# Side-chain swaps in a minibinder against cingulin

Target, cingulin: MEQSDLVFQKLKAKEKEYHDLEDEYLKQKATFTNQRNELYERRDRLARIVEDEAGKMTAFLQKGQHSYQDGEQFYRSLQQLMEDSQFACRRREDELQYREDLLDRDYRKSRDELEQTIGDLRRSYARTIK

Starting binder: NEEQKKIIEEKVEELDETEEESKSGKISLDEGASKAYSIRNILAQKFFVFEDADAVPKAILKAMSVFYLVIFLKILNS

Computed backbone of the complex, before any changes:
């Protein structure tokens, strides 16, 4: 095999690696986006559940004689649920962000190494075909 | 996930028990409310990490139903 053919084949293999790396990276980034969207949908669903339950209690208290103390305790319980769920949601979001930051760092490192290798091979190939 | 499903089933079973004990007077209404509240909060935390998007909200709604019943009885008896 001619030297120019060998260098050309190495170059094409590395260019394929570069594109395959980017495709896999974009696929993984989409997975993180989907996981965050699911997290936000769950947060919103729980908030709607809490709002509906608060409305049921308010309707009950309006219908008749009632203890404001018992109603107050119920609403405080719902507020605590929202605070606890927001905390759990933030912890999960922080975990997803940390894992995505690692993905970004690893991708940039691998991409930069491939770009350097491809650049070297392109210069080498240009020399062999003069 | 079998582990997650088992945890949810255990909490649903605890809610059923809490509801029946509260209705029968085996535990006080304050204790019943506290138990339902605790279980609900555990499920709310699991909701953001468990795989099944529907099983945990269903269990949370059951916990709220038990909690609502107990508070409703407290209000009627006050």
């Amino acid at each position: 095999m001619e030297q120019s053919d060998l260098v050309f084949q190495k170059l094409k293999a590395k260019e394929k690696e570069y594109h395959d790396l980017e495709d896999e990276y974009l696929k993984q980034k989409a997975t993180f986006t989907n996981q965050r969207n699911e997290l936000y949908e769950r947060r919103d669903r729980l908030a709607r559940i809490v709002e509906d339950e608060a409305g049921k209690m308010t309707a009950f208290l309006q219908k008749g004689q009632h203890s404001y103390q018992d109603g107050e305790q119920f609403y405080r319980s719902l507020q605590q649920l929202m605070e606890d769920s927001q905390f759990a949601c933030r912890r999960r979001e922080d975990e997803l962000q940390y894992r995505e930051d690692l993905l970004d760092r690893d991708y940039r490192k691998s991409r930069d190494e491939l770009e350097q290798t491809i650049g070297d091979l392109r210069r080498s190939y240009a020399r062999t075909i003069k | 996930n079998e582990e997650q499903k088992k945890i949810i089933e255990e909490k649903v079973e605890e809610l059923d028990e809490t509801e029946e004990e509260s209705k029968s007077g085996k535990i006080s209404l304050d204790e019943g409310a506290s138990k339902a509240y605790s279980i609900r909060n555990i499920l709310a935390q699991k909701f953001f990490v468990f795989e099944d998007a529907d099983a945990v909200p269903k269990a949370i709604l059951k916990a709220m139903s038990v909690f609502y019943l107990v508070i409703f009885l407290k209000i009627l008896n006050s």

All structures and outcomes below were predicted computationally, and none was tested by experiment.

## Helix 3 opposite target M57

The first variant carried I71→K in binder helix 3, where the isoleucine had rested against target M57. Introduced into the starting design, which served as the initial reference, the swap produced a large loss in predicted binding. No reliable bound arrangement emerged, possibly because a charged amine was poorly suited to a nonpolar contact with methionine.

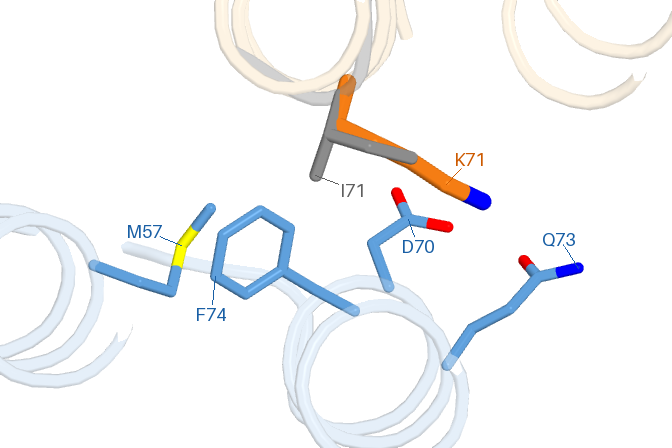
I71→K laid onto the reference pose, with the old side chain in gray, the new one in orange and target M57, D70, Q73 and F74 in blue. In every panel, a dashed line is a polar contact in that particular model; only those that persist from model to model count as bonds in the text.

## The end of helix 2 and the adjoining loop

F48→V replaced a binder ring that sat among target L39, R42, R43, L46, S85, A88 and C89. With this swap included, the binder was expected to fall far short of the reference. The complex could not be modelled with confidence, and the short, branched valine probably left much of this pocket empty.

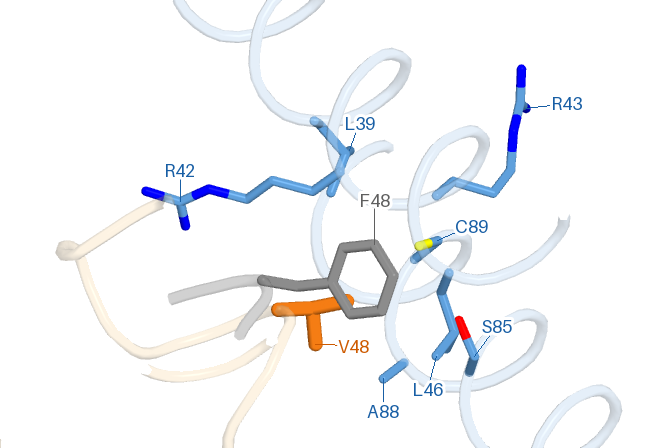
F48→V among target L39, R42, R43, L46, S85, A88 and C89.

F48→W offered the same target pocket a larger aromatic ring. Relative to the reference, it made the predicted interaction much weaker. The binder's placement became uncertain, which suggested that aromatic character was not enough and that ring size or shape also mattered.

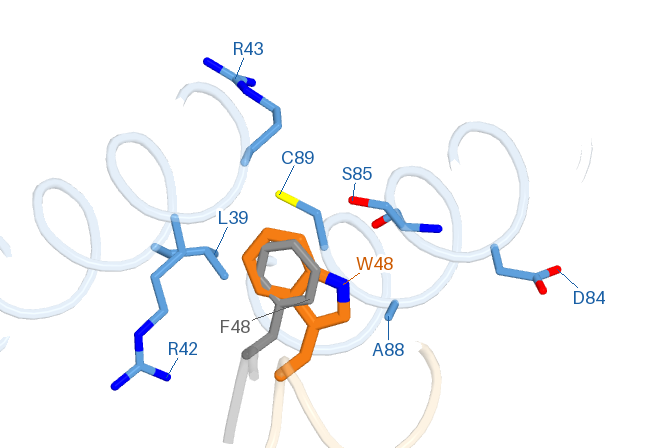
F48→W with target L39, R42, R43, D84, S85, A88 and C89.

F48→T put a small, hydroxyl-bearing side chain where the ring had met target L39, L46 and their neighbors. The variant was computed to bind far more loosely than the reference. It yielded no dependable complex, plausibly because threonine both removed bulk and added polarity beside the target leucines.

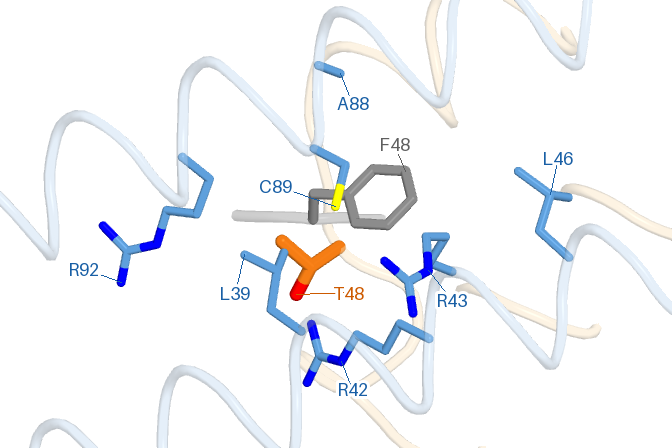
F48→T laid onto the reference pose, near target L39, R42, R43, L46, A88, C89 and R92.

F50→Q altered a binder loop residue whose backbone was hydrogen-bonded to target R42. With the swap applied, predicted binding was reduced, and no well-defined binding mode was found. The contacts did not explain this, since glutamine could offer the same backbone bond.

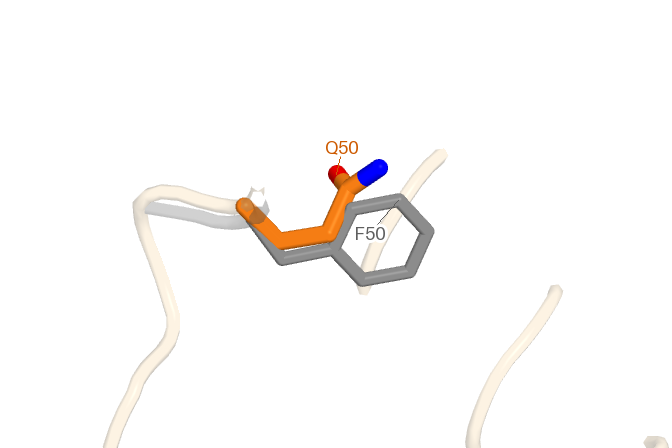
F50→Q, with no target residue close enough to be drawn.

F47→D changed a helix 2 residue that lay against target R42 and R45 and bonded to R42 through its backbone. Modelled binding deteriorated sharply, and the binder could not be placed reliably. Although aspartate can pair with arginine, the result suggested that a broad ring covering the arginine side chains was worth more here than an opposite charge.

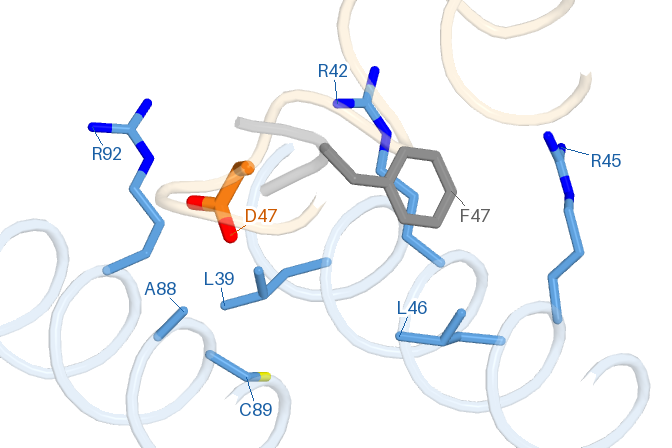
F47→D laid onto the reference pose, with target residues including R42, R45 and L46.

F48→L kept a hydrophobic side chain at the binder position facing target L39, L46 and C89. In the reference, still the starting design, it produced a large drop in computed binding. No trustworthy complex resulted, implying that hydrophobicity could not make up for the reach and flat shape of phenylalanine.

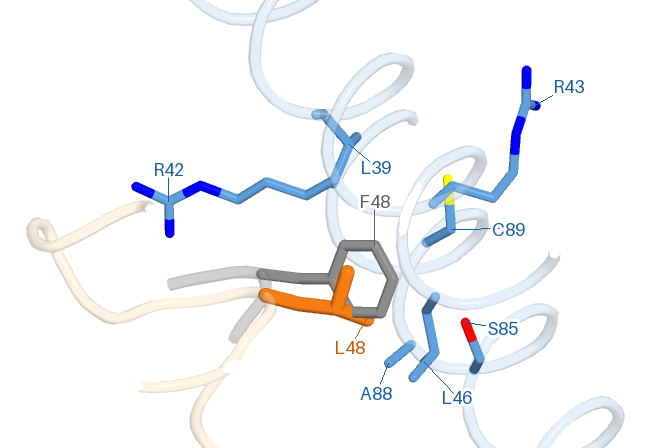
F48→L among target L39, R42, R43, L46, S85, A88 and C89.

## Along helix 3

F67→Y added a hydroxyl to the binder ring that touched target F74 and S77. The variant was predicted to track the reference closely, and the swap was not retained. Tyrosine kept both contacts, while binder F47 picked up target L46. The shared ring apparently did the work, and the hydroxyl added little.

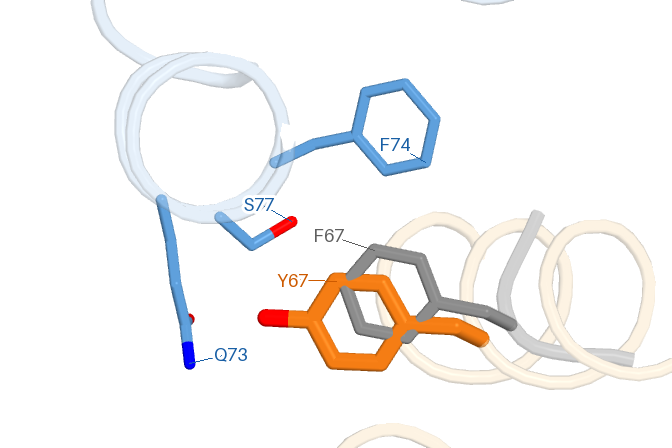
F67→Y beside target Q73, F74 and S77.

I75→P replaced a binder side chain nestled against target F60, H66 and D70. Compared with the reference, it weakened the modelled interaction, and the bound geometry was left unresolved. Proline lacks the backbone amide hydrogen used in helical bonding, so it may have distorted the end of helix 3 as well as removing the isoleucine's packing.

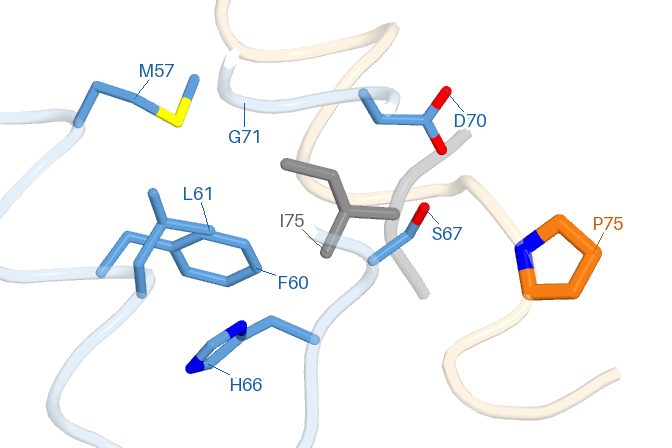
I75→P laid onto the reference pose, with target residues including M57, F60, H66 and D70.

M64→L exchanged a binder methionine that contacted target I49, E53 and L78. The variant was predicted to bind more tightly and became the new reference. Leucine kept target L78 but gave up I49 and E53, while binder F67 and I71 both reached target Q73. The less flexible, helix-friendly side chain may have let helix 3 settle more favorably.

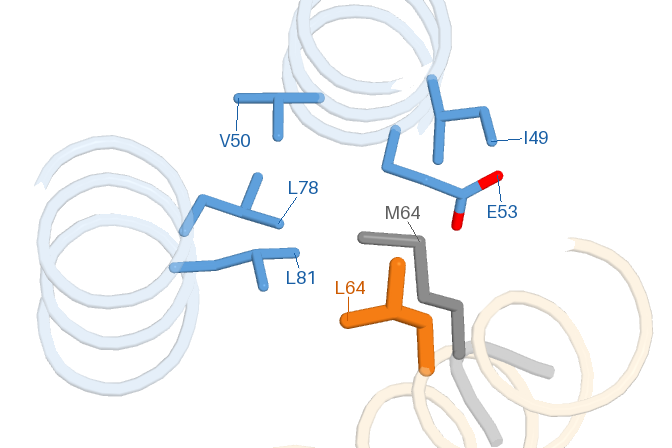
M64→L with target I49, V50, E53, L78 and L81.

F72→K, made with L64 in place, removed a binder ring that leaned on target F60. With this swap applied, computed binding was enhanced, and it too was carried forward. Lysine still touched target F60, perhaps through its methylene chain while the amine stayed solvated. Binder Y68 gained a hydrogen bond to the backbone of target K56, and binder L64 and I71 met target E53 and F74, respectively. Binder F48 and I60 lost target L46, and binder L61 lost target I49, consistent with a shift in how the binder sat.

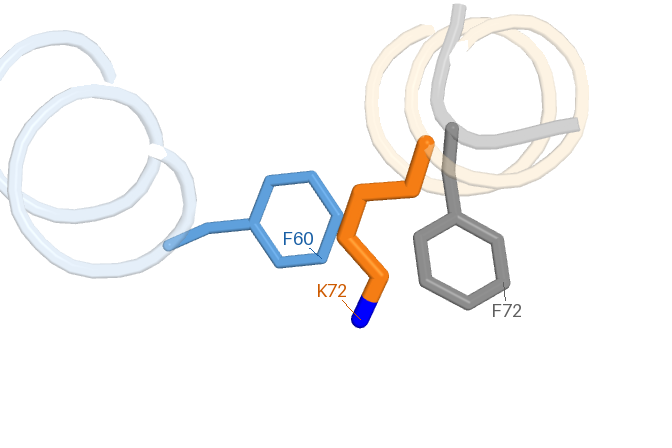
F72→K next to target F60.

## Across helices 2 and 3

R40→L replaced a helix 2 arginine that touched target L81 and hydrogen-bonded to both the side chain and backbone of target S77. Predicted binding improved, and L40 joined L64 and K72 in the reference. Leucine gave up those bonds but stayed against target L81. Binder Y37 gained hydrogen bonds to the backbone of target S77 and L81, and binder N41 came into contact with L81 as binder L64 left it. A compact nonpolar residue probably suited the target leucine better, with Y37 offsetting the lost polar contacts.

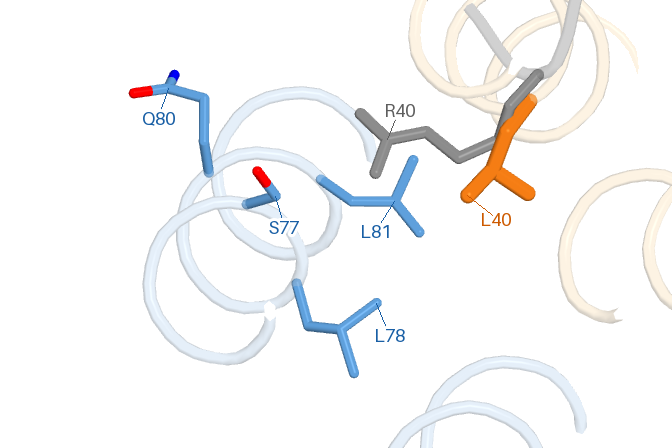
R40→L facing target S77, L78, Q80 and L81.

Y68→V shortened a helix 3 residue that spanned target E53, K56, M57 and F74 and bonded to the K56 backbone. Introduced into the updated reference, it produced essentially no net change in predicted binding and was set aside. Valine retained only target E53 and F74. Binder I71 and I75 lost target M57, while I75 gained target L61. The tyrosine's many contacts therefore seemed dispensable or readily offset.

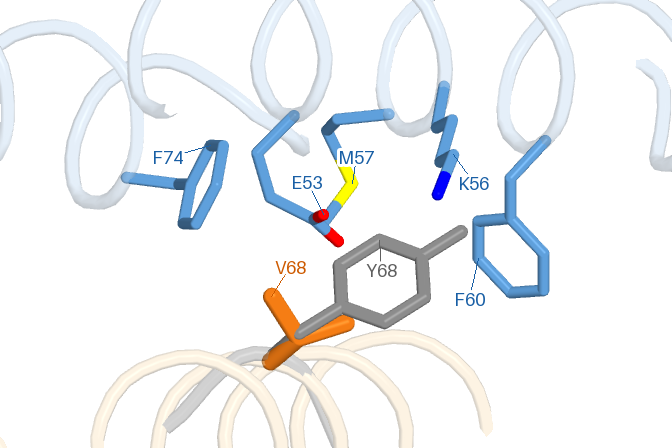
Y68→V with target E53, K56, M57, F60 and F74.

F47→W enlarged the binder ring that now lay against target R42 and L46. With tryptophan included, the binder was expected to match the reference closely, so F47 stayed. The new residue preserved those contacts and the backbone bond to R42, and also covered target R45. However, R45 lost its hydrogen bond to the binder A53 backbone and its salt bridge to binder D54, and binder I60 left target L46. The gain and losses may have cancelled.

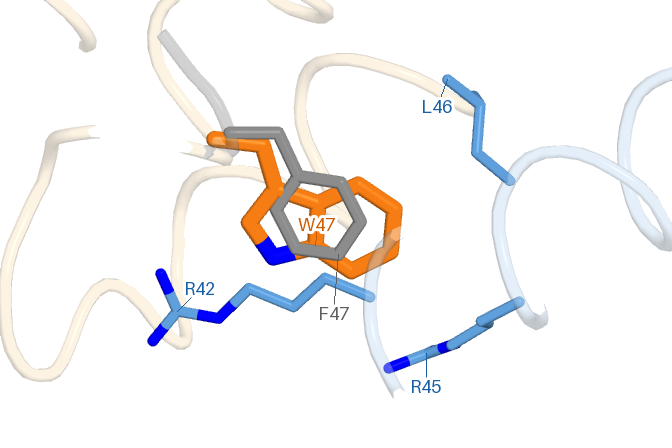
F47→W against target R42, R45 and L46.

A44→V added bulk to a helix 2 alanine that touched target L81. Relative to the reference, the modelled interaction was neither clearly stronger nor weaker, and alanine was kept. Valine reached target L46 and S85 as well as L81, but binder Q45 lost target A88. There appeared to be room for the larger side chain, though little benefit from it.

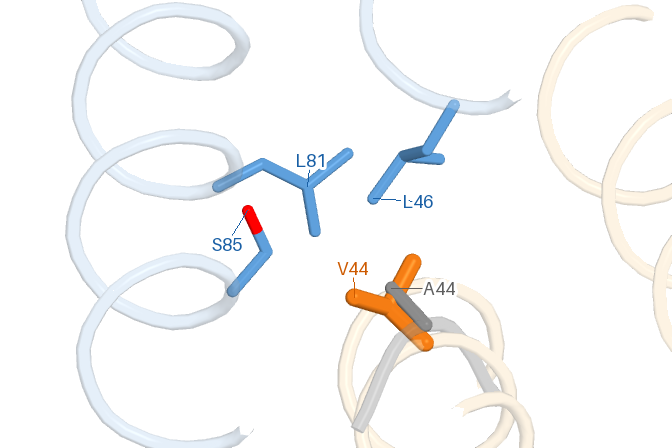
A44→V among target L46, L81 and S85.

L76→M changed a residue near the end of helix 3 that rested on target F60. The variant was computed to be on par with the reference and was not adopted. Methionine made the same contact, suggesting that either nonpolar side chain could serve.

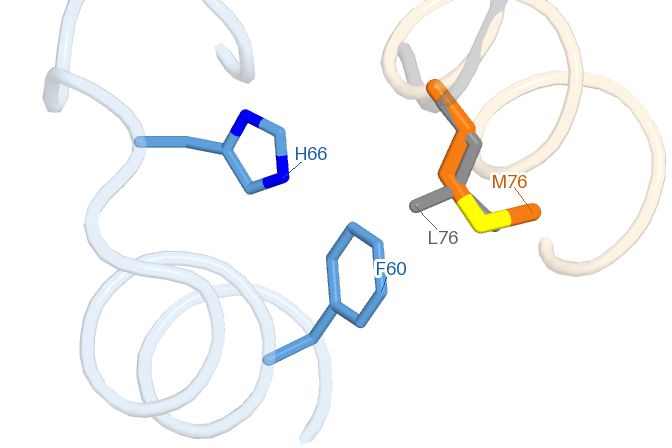
L76→M near target F60 and H66.

F48→W was tested again, now alongside L40, L64 and K72, where the binder's phenylalanine contacted target L39, R42, R43, L46, S85 and C89. With the swap applied, expected binding was reduced, and F48 remained. This time a complex could be modelled: tryptophan hydrogen-bonded to target S85 and reached A88, but lost L46. Binder N41 lost its contact with target L81 and its bond to D84, and binder Q45 lost target A88. The bulkier ring probably displaced the neighboring stretch of helix 2.

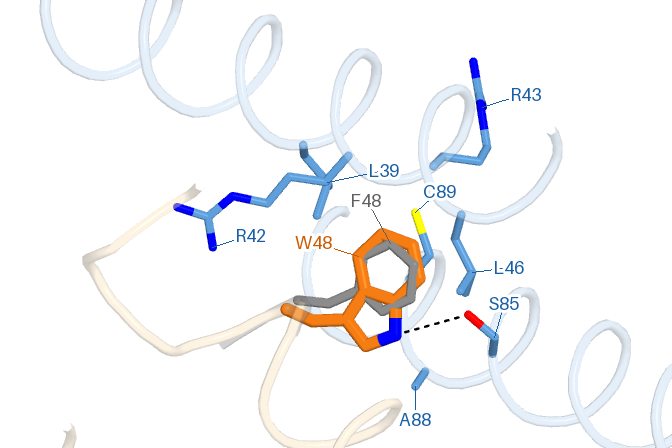
F48→W surrounded by target L39, R42, R43, L46, S85, A88 and C89.

## The interface as a whole

The best design carried R40→L/M64→L/F72→K and was predicted to bind far better than the start, with a confidently modelled interface.

Final binder: NEEQKKIIEEKVEELDETEEESKSGKISLDEGASKAYSILNILAQKFFVFEDADAVPKAILKALSVFYLVIKLKILNS

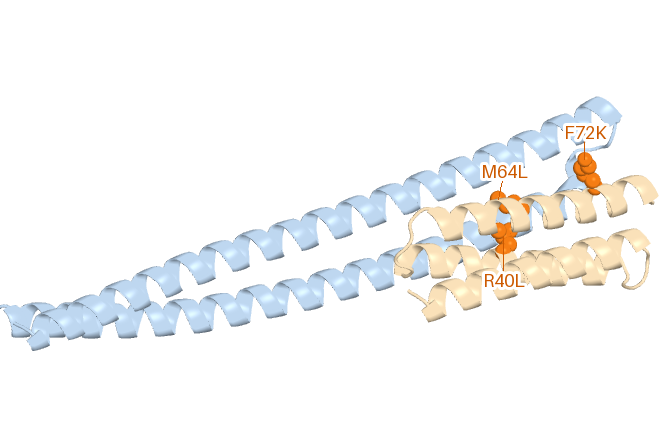
The final complex, with the target in pale blue, the binder in pale orange and the side chains that differ from the start as orange spheres.

The predictions favored an aromatic anchor at the end of binder helix 2. Position 48, in the target pocket around L39, L46 and C89, preferred phenylalanine over valine, threonine, leucine and tryptophan. Position 47 accepted either phenylalanine or tryptophan against the target arginines, but not aspartate. Along helix 3, isoleucine was favored at 71 against target M57 and at 75 against target F60. Lysine at 71, proline at 75 and glutamine at loop position 50 were swaps to avoid.

Around these anchors, the models preferred leucine at binder position 40 against target L81, leucine at 64, and lysine over phenylalanine at 72 beside target F60. Binder positions 44, 67, 68 and 76 tolerated the nonpolar or aromatic alternatives tried, without benefit. Overall, the predictions favored side chains whose size and shape suited their site, and an added contact or hydrogen bond brought no gain when neighboring ones were given up in the swaps at 44, 47 and 48.